# Reading a minibinder's interface with CGI121

The binder covered a largely helical surface of CGI121, an EKC/KEOPS complex subunit from Tigriopus californicus. This surface combined a hydrophobic patch, charged borders and the target's C-terminal end. All structures and effects described here came from a prediction model rather than measurement, and real binding may differ.

Target sequence: MDCWSPTIDLLPPSIRIDVLLLTSVRNAAQLRKALMESDPRLENIALIKAHLIIDPLQVHVAANKSIMADSRDKKNTRSLSTEVIFNLSSTKNITASLQTFGIGDDDQNLIAVIFDDIASISSESDRNERKNKFLDLVDGSVSTNMEDLSEITDLDAITKAHKLKHLAGDRDKLTRLLISRSAAKDLIF

Starting binder, 87 residues: MEIELSDKEVSKIAKKLSDEVKKLLRILEGDDDDEEIEEISIDSAKKAKNISEEYLEEKKIKNEKLADVVEDFKFLYSVLSLLEKRR

Modelled complex:
């Protein structure tokens, strides 16, 4: 099963991250309901609107910030899953961040971030079993092509969500800025 | 002999360091009422990282808040460095 795992070699790993692109999702409302009801198959899995993500590195940076906050016992939110979504936003408003970037009822393309505590889920077989239990819930496809995200990304929605409409014509600068904002989340916001 | 600072003095240093980073990043604020940060300079992040490491390591100050700030600046600098290498 193919997934994105670009390495940020910044901290010794205690929690492993897998990032998946899910396309043609037909049951987002069911997934969102299961997430709100704490289905064990969604434990420590974040579901993010893929069209609001400009580059997979953005997600990995936000997820690493979440792990850093967790290791300090100083998360802004209740879980790694909600923390990564909060770290994607440019605001300190947790509820607004989750509503904007988290899964909605009609989303057809999602990024899933799977957090595996190495002490608890140490073997590749255990990781794959957990991943497969999650994927059994999804009525959709797992992307095998990184180019699929570039076709899903919605620059107008991204610039609206971050109030950066003046950068709509400069994708490279927008990408660098959004990744940098997530990396600096606790320092500037 | 190590100089031991009170918790209040350490918190003041951590706040000063945080304020210094905010100053370095405000050059991107717009002319209107939007206080948006448009770009974080790798040179400014490197300065902030070096300043924070000096307070933690050279002054031998043990404080959880300062250590967290140092780690945050190290992470930021590493990400900005990665973005530069991707060019």
């Amino acid at each position: 099963m193919d997934c994105w795992s670009p390495t940020i070699d910044l901290l010794p790993p205690s929690i492993r991250i897998d990032v998946l692109l899910l396309t043609s999702v037909r049951n987002a409302a069911q997934l969102r309901k299961a997430l709100m009801e704490s289905d064990p198959r969604l434990e420590n899995i974040a579901l993010i609107k893929a069209h609001l993500i400009i580059d997979p590195l953005q997600v990995h940076v936000a997820a690493n910030k979440s792990i850093m906050a967790d290791s300090r016992d100083k998360k802004n939110t209740r879980s790694l899953s909600t923390e990564v979504i909060f770290n994607l936003s440019s605001t300190k408003n947790i509820t607004a961040s989750l509503q904007t970037f988290g899964i909605g009822d009609d989303d057809q393309n999602l990024i899933a971030v799977i957090f595996d505590d190495i002490a608890s889920i140490s073997s590749e077989s255990d990781r794959n079993e957990r991943k497969n239990k999650f994927l059994d819930l999804v009525d959709g496809s797992v992307s095998t092509n990184m180019e699929d995200l570039s076709e899903i990304t919605d620059l107008d929605a991204i610039t609206k969500a971050h109030k950066l409409k003046h950068l709509a014509g400069d994708r490279d600068k927008l990408t660098r800025l959004l990744i940098s904002r997530s990396a600096a989340k606790d320092l500037i916001f | 002999m190590e100089i031991e600072l009170s918790d209040k003095e350490v918190s003041k240093i951590a706040k000063k360091l945080s304020d210094e980073v905010k100053k370095l990043l405000r050059i991107l604020e717009g002319d209107d009422d939007d206080e948006e940060i448009e770009e974080i300079s790798i040179d400014s992040a490197k300065k902030a990282k070096n300043i924070s490491e000096e307070y933690l390591e050279e002054k031998k100050i043990k404080n959880e808040k300062l250590a967290d700030v140092v780690e945050d600046f190290k992470f930021l600098y590493s990400v900005l460095s990665l973005l530069e290498k991707r060019r």

Each variant was made from, and compared with, the best design so far, called the template. Substituted residues belong to the binder, and their contact partners to the target.

## The edge around target Arg176

The first variant combined Glu39Gln, Ile40Leu, Leu83Ala and Arg87Asn. Glu39 had formed a salt bridge with target Arg176, Ile40 had touched Ser180, and Leu83 had rested on Arg176 and Ile179. The result was a predicted loss. All those contacts disappeared, and Ala83 only grazed target Leu57, probably being too short to replace leucine.

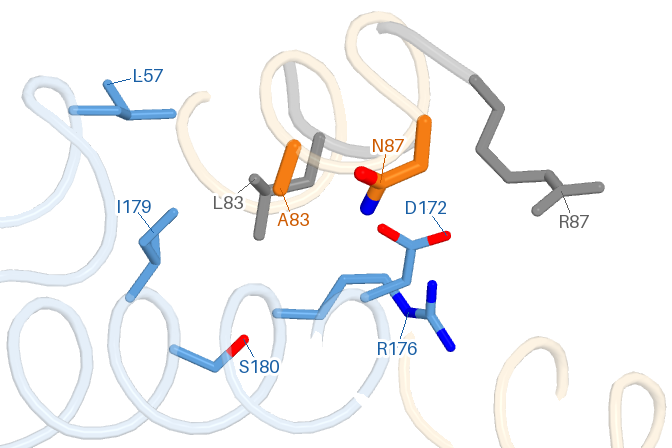
Leu83Ala and Arg87Asn near target Leu57, Arg176 and Ile179, with old side chains gray, new ones orange and target residues blue. These views use one predicted model apiece and draw its polar contacts as dashes; the text goes by what most predictions agree on, which may be fewer bonds.

Glu36His, Ile37Asp and Glu38Leu altered a stretch of binder helix 2 that had only brushed target Leu177. This variant was predicted to bind far better and became the template. Asp37 formed a salt bridge with target Lys173, while binder Ala14 and Ser18 reached target Phe189. Charge pairing may have helped, although no substitution was tested alone.

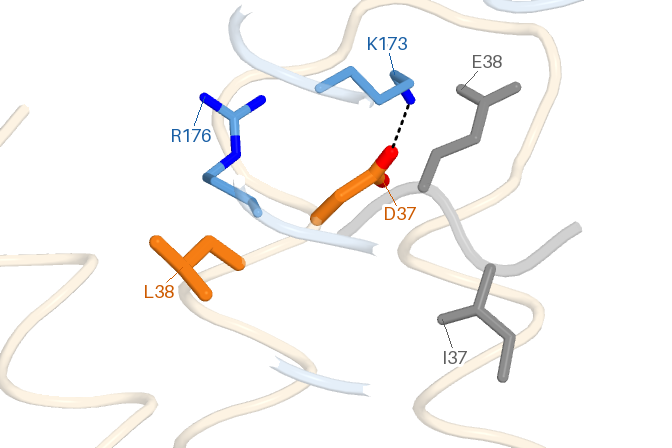
Ile37Asp and Glu38Leu near target Lys173 and Arg176, with the old binder overlaid on the new pose.

## The target's C-terminal end

Next came Ala14Trp, Leu25Thr, Leu38Asp and Leu76Asn. Ala14 had touched target Phe189, Leu25 had met Ser180, Arg181 and Ile188, and Leu76, on helix 3, had covered Ala183, Ala184 and Leu187. A large predicted loss followed. Asn76 hydrogen-bonded to the target backbone, but Thr25 made little contact and binder Ser18 lost its hydrogen bonds. The new polar bonds apparently could not repay these combined losses.

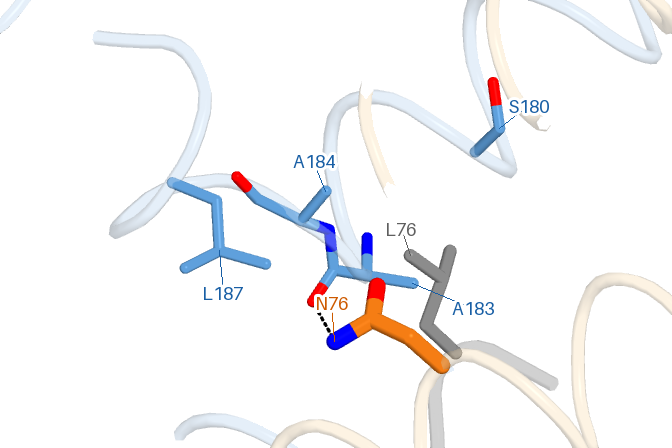
Leu76Asn beside target Ala183, Ala184 and Leu187.

Leu25Asp, Leu28Gln, Asp72Glu and Leu76Val revisited those leucines, along with the lightly engaged Leu28 and with Asp72, which had paired with target Lys65 and Arg72. The variant was far inferior by the score. Glu72 kept the salt bridges, but Val76 reached only target Ala184 and Asp25 only Ile188, suggesting that thinner hydrophobic packing was costly.

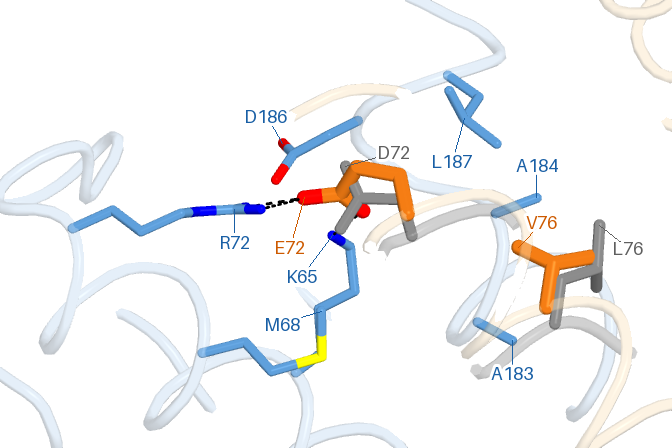
Asp72Glu and Leu76Val with target Lys65, Arg72, Ala184 and Leu187.

Leu25Asn, Asp72Asn and Leu82Ala changed two of the same positions, plus a leucine that had lain against target Pro6 and Leu57. Together they were predicted to be harmless, and the template stayed. Asn72 hydrogen-bonded to target Lys65, while Asn25 and Ala82 largely disengaged. Binder Leu28 settled against target Ser180 and Arg181, perhaps standing in for Leu25.

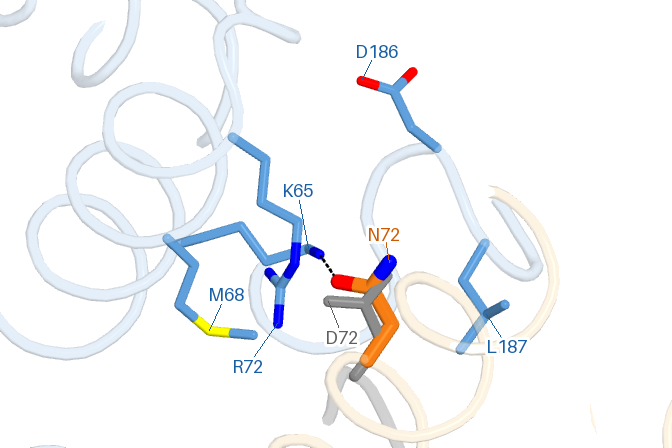
Asp72Asn near target Lys65, Arg72 and Leu187.

## The track beneath binder helix 3

Asp32Gln, Leu83Trp and Arg87Ile replaced a loop residue near target Lys173, the leucine on Arg176 and Ile179, and an arginine close to the like-charged Arg176. The prediction hardly moved. Trp83 extended its packing to target Asp172 and Thr175, so there seemed to be room for a large ring, but these substitutions were not kept.

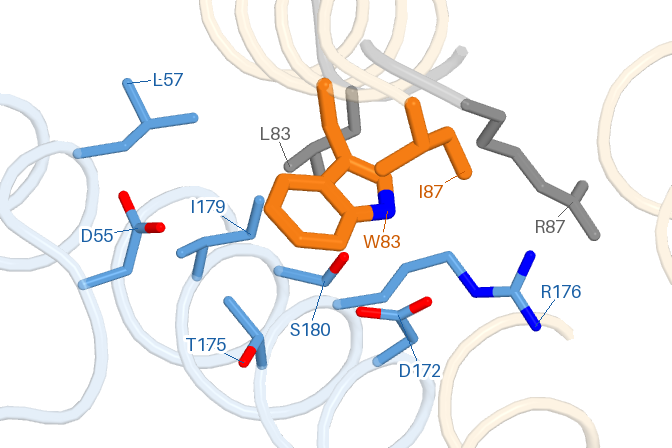
Leu83Trp and Arg87Ile near target Thr175, Arg176 and Ile179.

Glu29Phe, Asp37Lys and Phe75Ile came together. Glu29 had paired with target Arg181 and Asp37 with Lys173, while Phe75 had nestled among Ile8, Leu10, Val61, Asn64, Lys65, Met68 and Ala183. The set was predicted to be very harmful. The pose shifted, both salt bridges vanished, and Ile75 retained only target Leu10 and Met68. Losing the ring, the complementary charges or both could have been responsible.

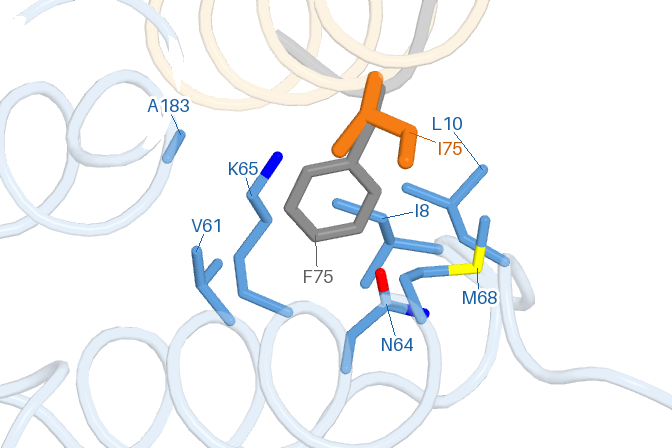
Phe75Ile among target Leu10, Val61 and Met68.

Asp32Ala and Asp33Asn changed loop residues with little target contact, while Arg86Gln replaced a partner of target Asp55 and Leu57. Predicted binding was about the same, leaving the template in place. Gln86 lost both contacts and Asn33 touched target Lys173. The lost salt bridge may have been worth little, as is common at an interface's edge.

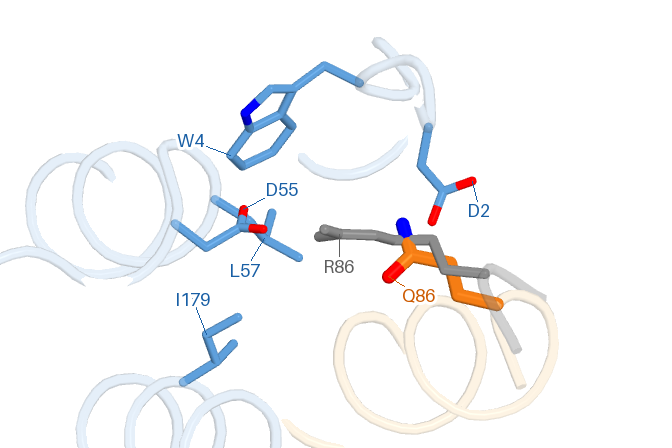
Arg86Gln near target Asp55 and Leu57.

Leu28Gly, Phe75Gln and Arg87Tyr replaced the lightly engaged leucine, the well-surrounded phenylalanine and the arginine near target Arg176. This variant was predicted to bind far worse. The binder shifted, and Gln75 packed only against target Leu10 and Met68, with a hydrogen bond to the Asp9 backbone. Although Tyr87 gained contacts, they probably could not offset the missing ring; glycine may also have weakened helix 1.

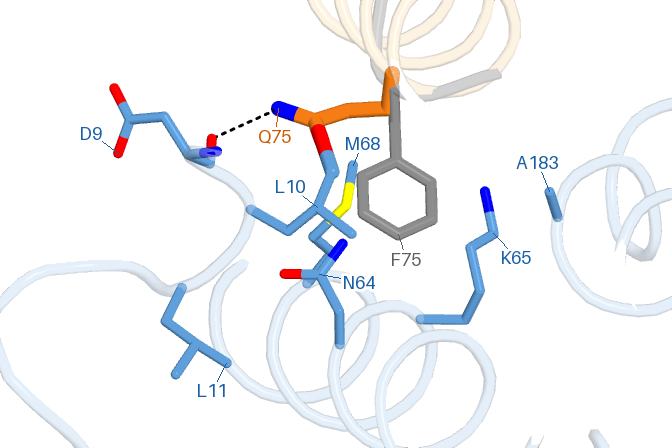
Phe75Gln with target Asp9, Leu10 and Met68.

Another variant carried Val21Ala, Glu71Leu and Leu76Gln. Val21 had touched target Leu187 and Ile188, Glu71 had met Met68 and Arg72, and Leu76 had covered Ala183, Ala184 and Leu187. It was level with the template by the score and was not adopted. Leu71 traded a salt bridge for packing on target Leu10. Gln76 still reached Ala184 and Leu187, perhaps because glutamine is longer than asparagine or valine.

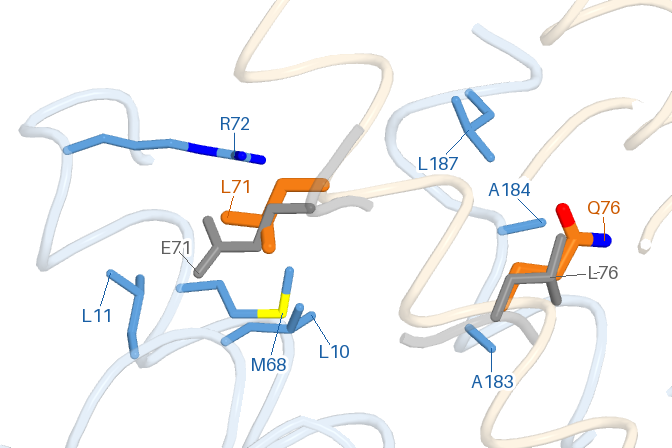
Leu76Gln and Glu71Leu with target Leu10, Met68, Ala184 and Leu187.

Ser18His, Glu29Arg, Phe75Tyr and Leu82Val followed. Ser18 had hydrogen-bonded to the target's terminal backbone, Glu29 had paired with Arg181, Phe75 had occupied the site beside Met68, and Leu82 had touched Pro6 and Leu57. No clear gain or loss was predicted, so the template stood. His18 disengaged, but Tyr75 preserved most of phenylalanine's contacts, suggesting that a broad, flat ring suited this site.

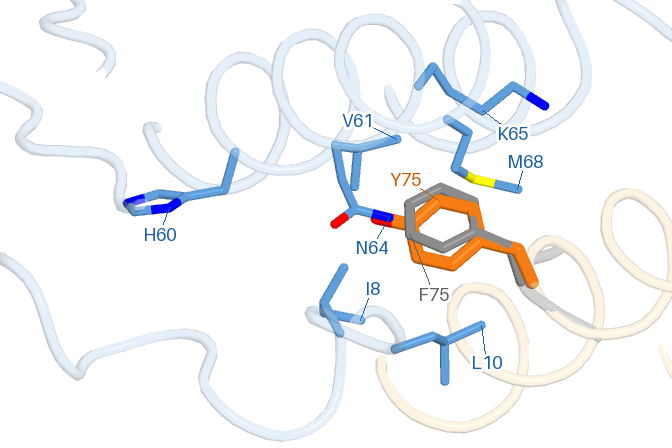
Phe75Tyr among target Ile8, Leu10, Asn64 and Met68.

## Between target Leu57 and Ile179

Asp43Glu, Glu71Asn, Leu82Glu and Leu83Phe were tried together. Asp43 had lacked a steady partner, Glu71 had paired with target Arg72, Leu82 had touched Pro6 and Leu57, and Leu83 had rested on Arg176 and Ile179. A predicted gain made this the new template. Phe83 kept leucine's contacts and added target Leu57 and Thr175, while positions 71 and 82 loosened. A ring bridging two target helices was a plausible cause, though it was not isolated.

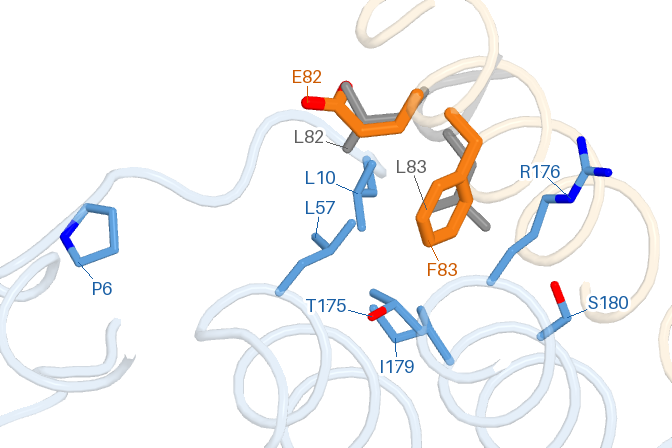
Leu83Phe and Leu82Glu near target Leu57, Thr175, Arg176 and Ile179.

That template received Asp33Thr, Asp68Glu, Leu76Gln and Phe83Asn. Asp33 had grazed target Lys173, Asp68 had paired with Arg72 and Lys74, Leu76 had touched Ala184 and Leu187, and Phe83 had spanned the two helices. The variant was inferior by the score. Asn83 hydrogen-bonded to target Arg176 and Ser180 but lost Leu57 and Thr175, and Glu68 lost the Arg72 salt bridge. Polar bonds seemed a poor exchange for the ring's packing.

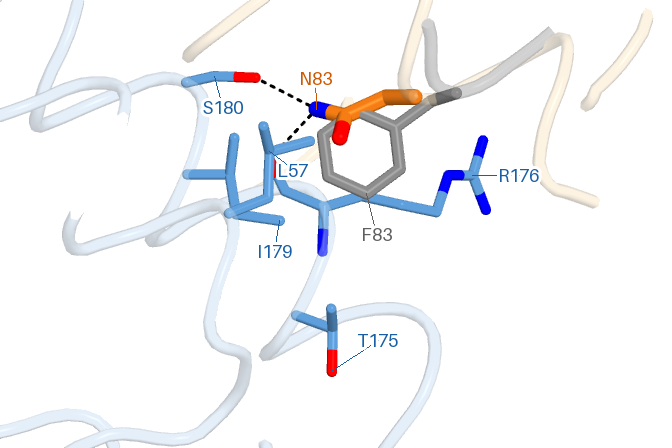
Phe83Asn with target Leu57, Arg176 and Ser180.

Leu76Phe, Val79Trp and Leu80Thr altered the middle of the track, where Leu76 had met target Ala184 and Leu187, Val79 had fitted against Val61 and Ala183, and Leu80 had skimmed Ser180. The predicted loss was large. Phe76 gained contacts, while Trp79 left target Ala183 and reached Ser5 and Leu57. The contacts alone did not explain the result, though added bulk may have disturbed the fit.

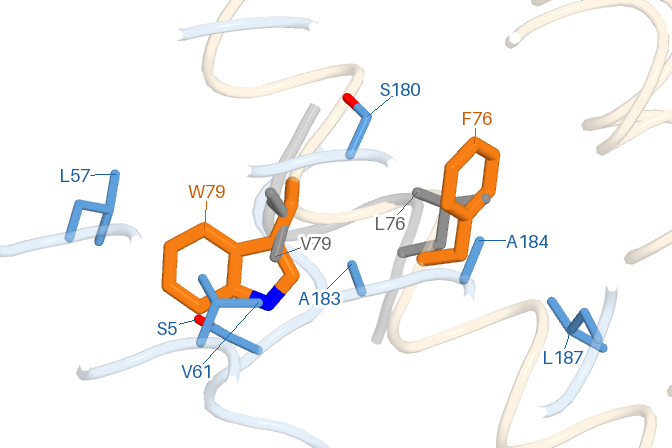
Val79Trp and Leu76Phe with target Leu57, Val61, Ala183 and Leu187.

Lys22Ile, Val79Arg, Glu82Met and Phe83Asn replaced a lysine on target Ile188, the valine on Val61 and Ala183, a glutamate grazing Leu57, and the bridging ring. Binding was predicted to be far worse. The binder could not be placed reliably, so no new contacts could be read. Putting a long, charged side chain in a hydrophobic site while removing the nearby ring was a possible cause.

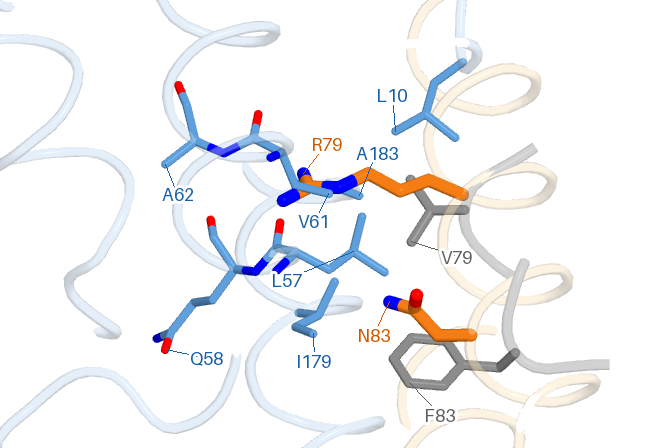
Val79Arg and Phe83Asn overlaid on the template's pose, near target Leu57, Val61, Ile179 and Ala183.

## The interface as a whole

The best design carried Glu36His, Ile37Asp, Glu38Leu, Asp43Glu, Glu71Asn, Leu82Glu and Leu83Phe. It was predicted to bind far better than the start, with a confidently modelled interface.

Final sequence: MEIELSDKEVSKIAKKLSDEVKKLLRILEGDDDDEHDLEISIESAKKAKNISEEYLEEKKIKNEKLADVVNDFKFLYSVLSEFEKRR

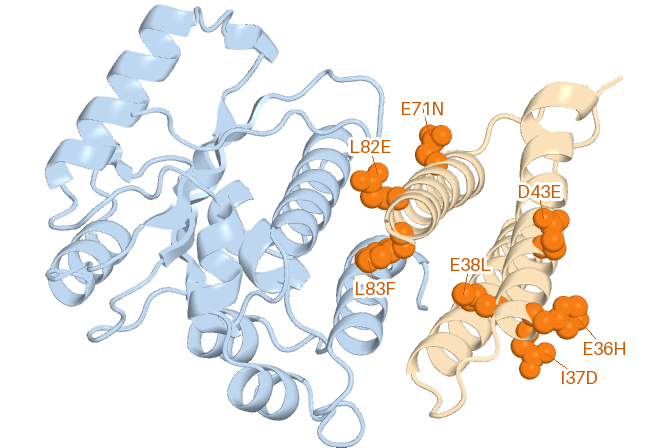
The final complex, with the target pale blue, the binder pale orange and substituted side chains as orange spheres.

The predictions favored a hydrophobic face on binder helix 3: an aromatic ring at 75, leucine at 76 (glutamine was once tolerated), compact valine at 79, and a large hydrophobic residue at 83, phenylalanine in the best design. Around this core, they favored binder Ser18 and Leu25 against the target's C-terminal end, and acidic residues, such as binder Asp37 and Glu29, near target Lys173 and Arg181. Binder positions 71, 82 and 86 were more forgiving.

Because substitutions always came in groups, these preferences remained inferences. The predictions argued against removing the ring at 75, putting short side chains at 76 or 83, and adding bulk or charge at 79, even where new contacts appeared in exchange.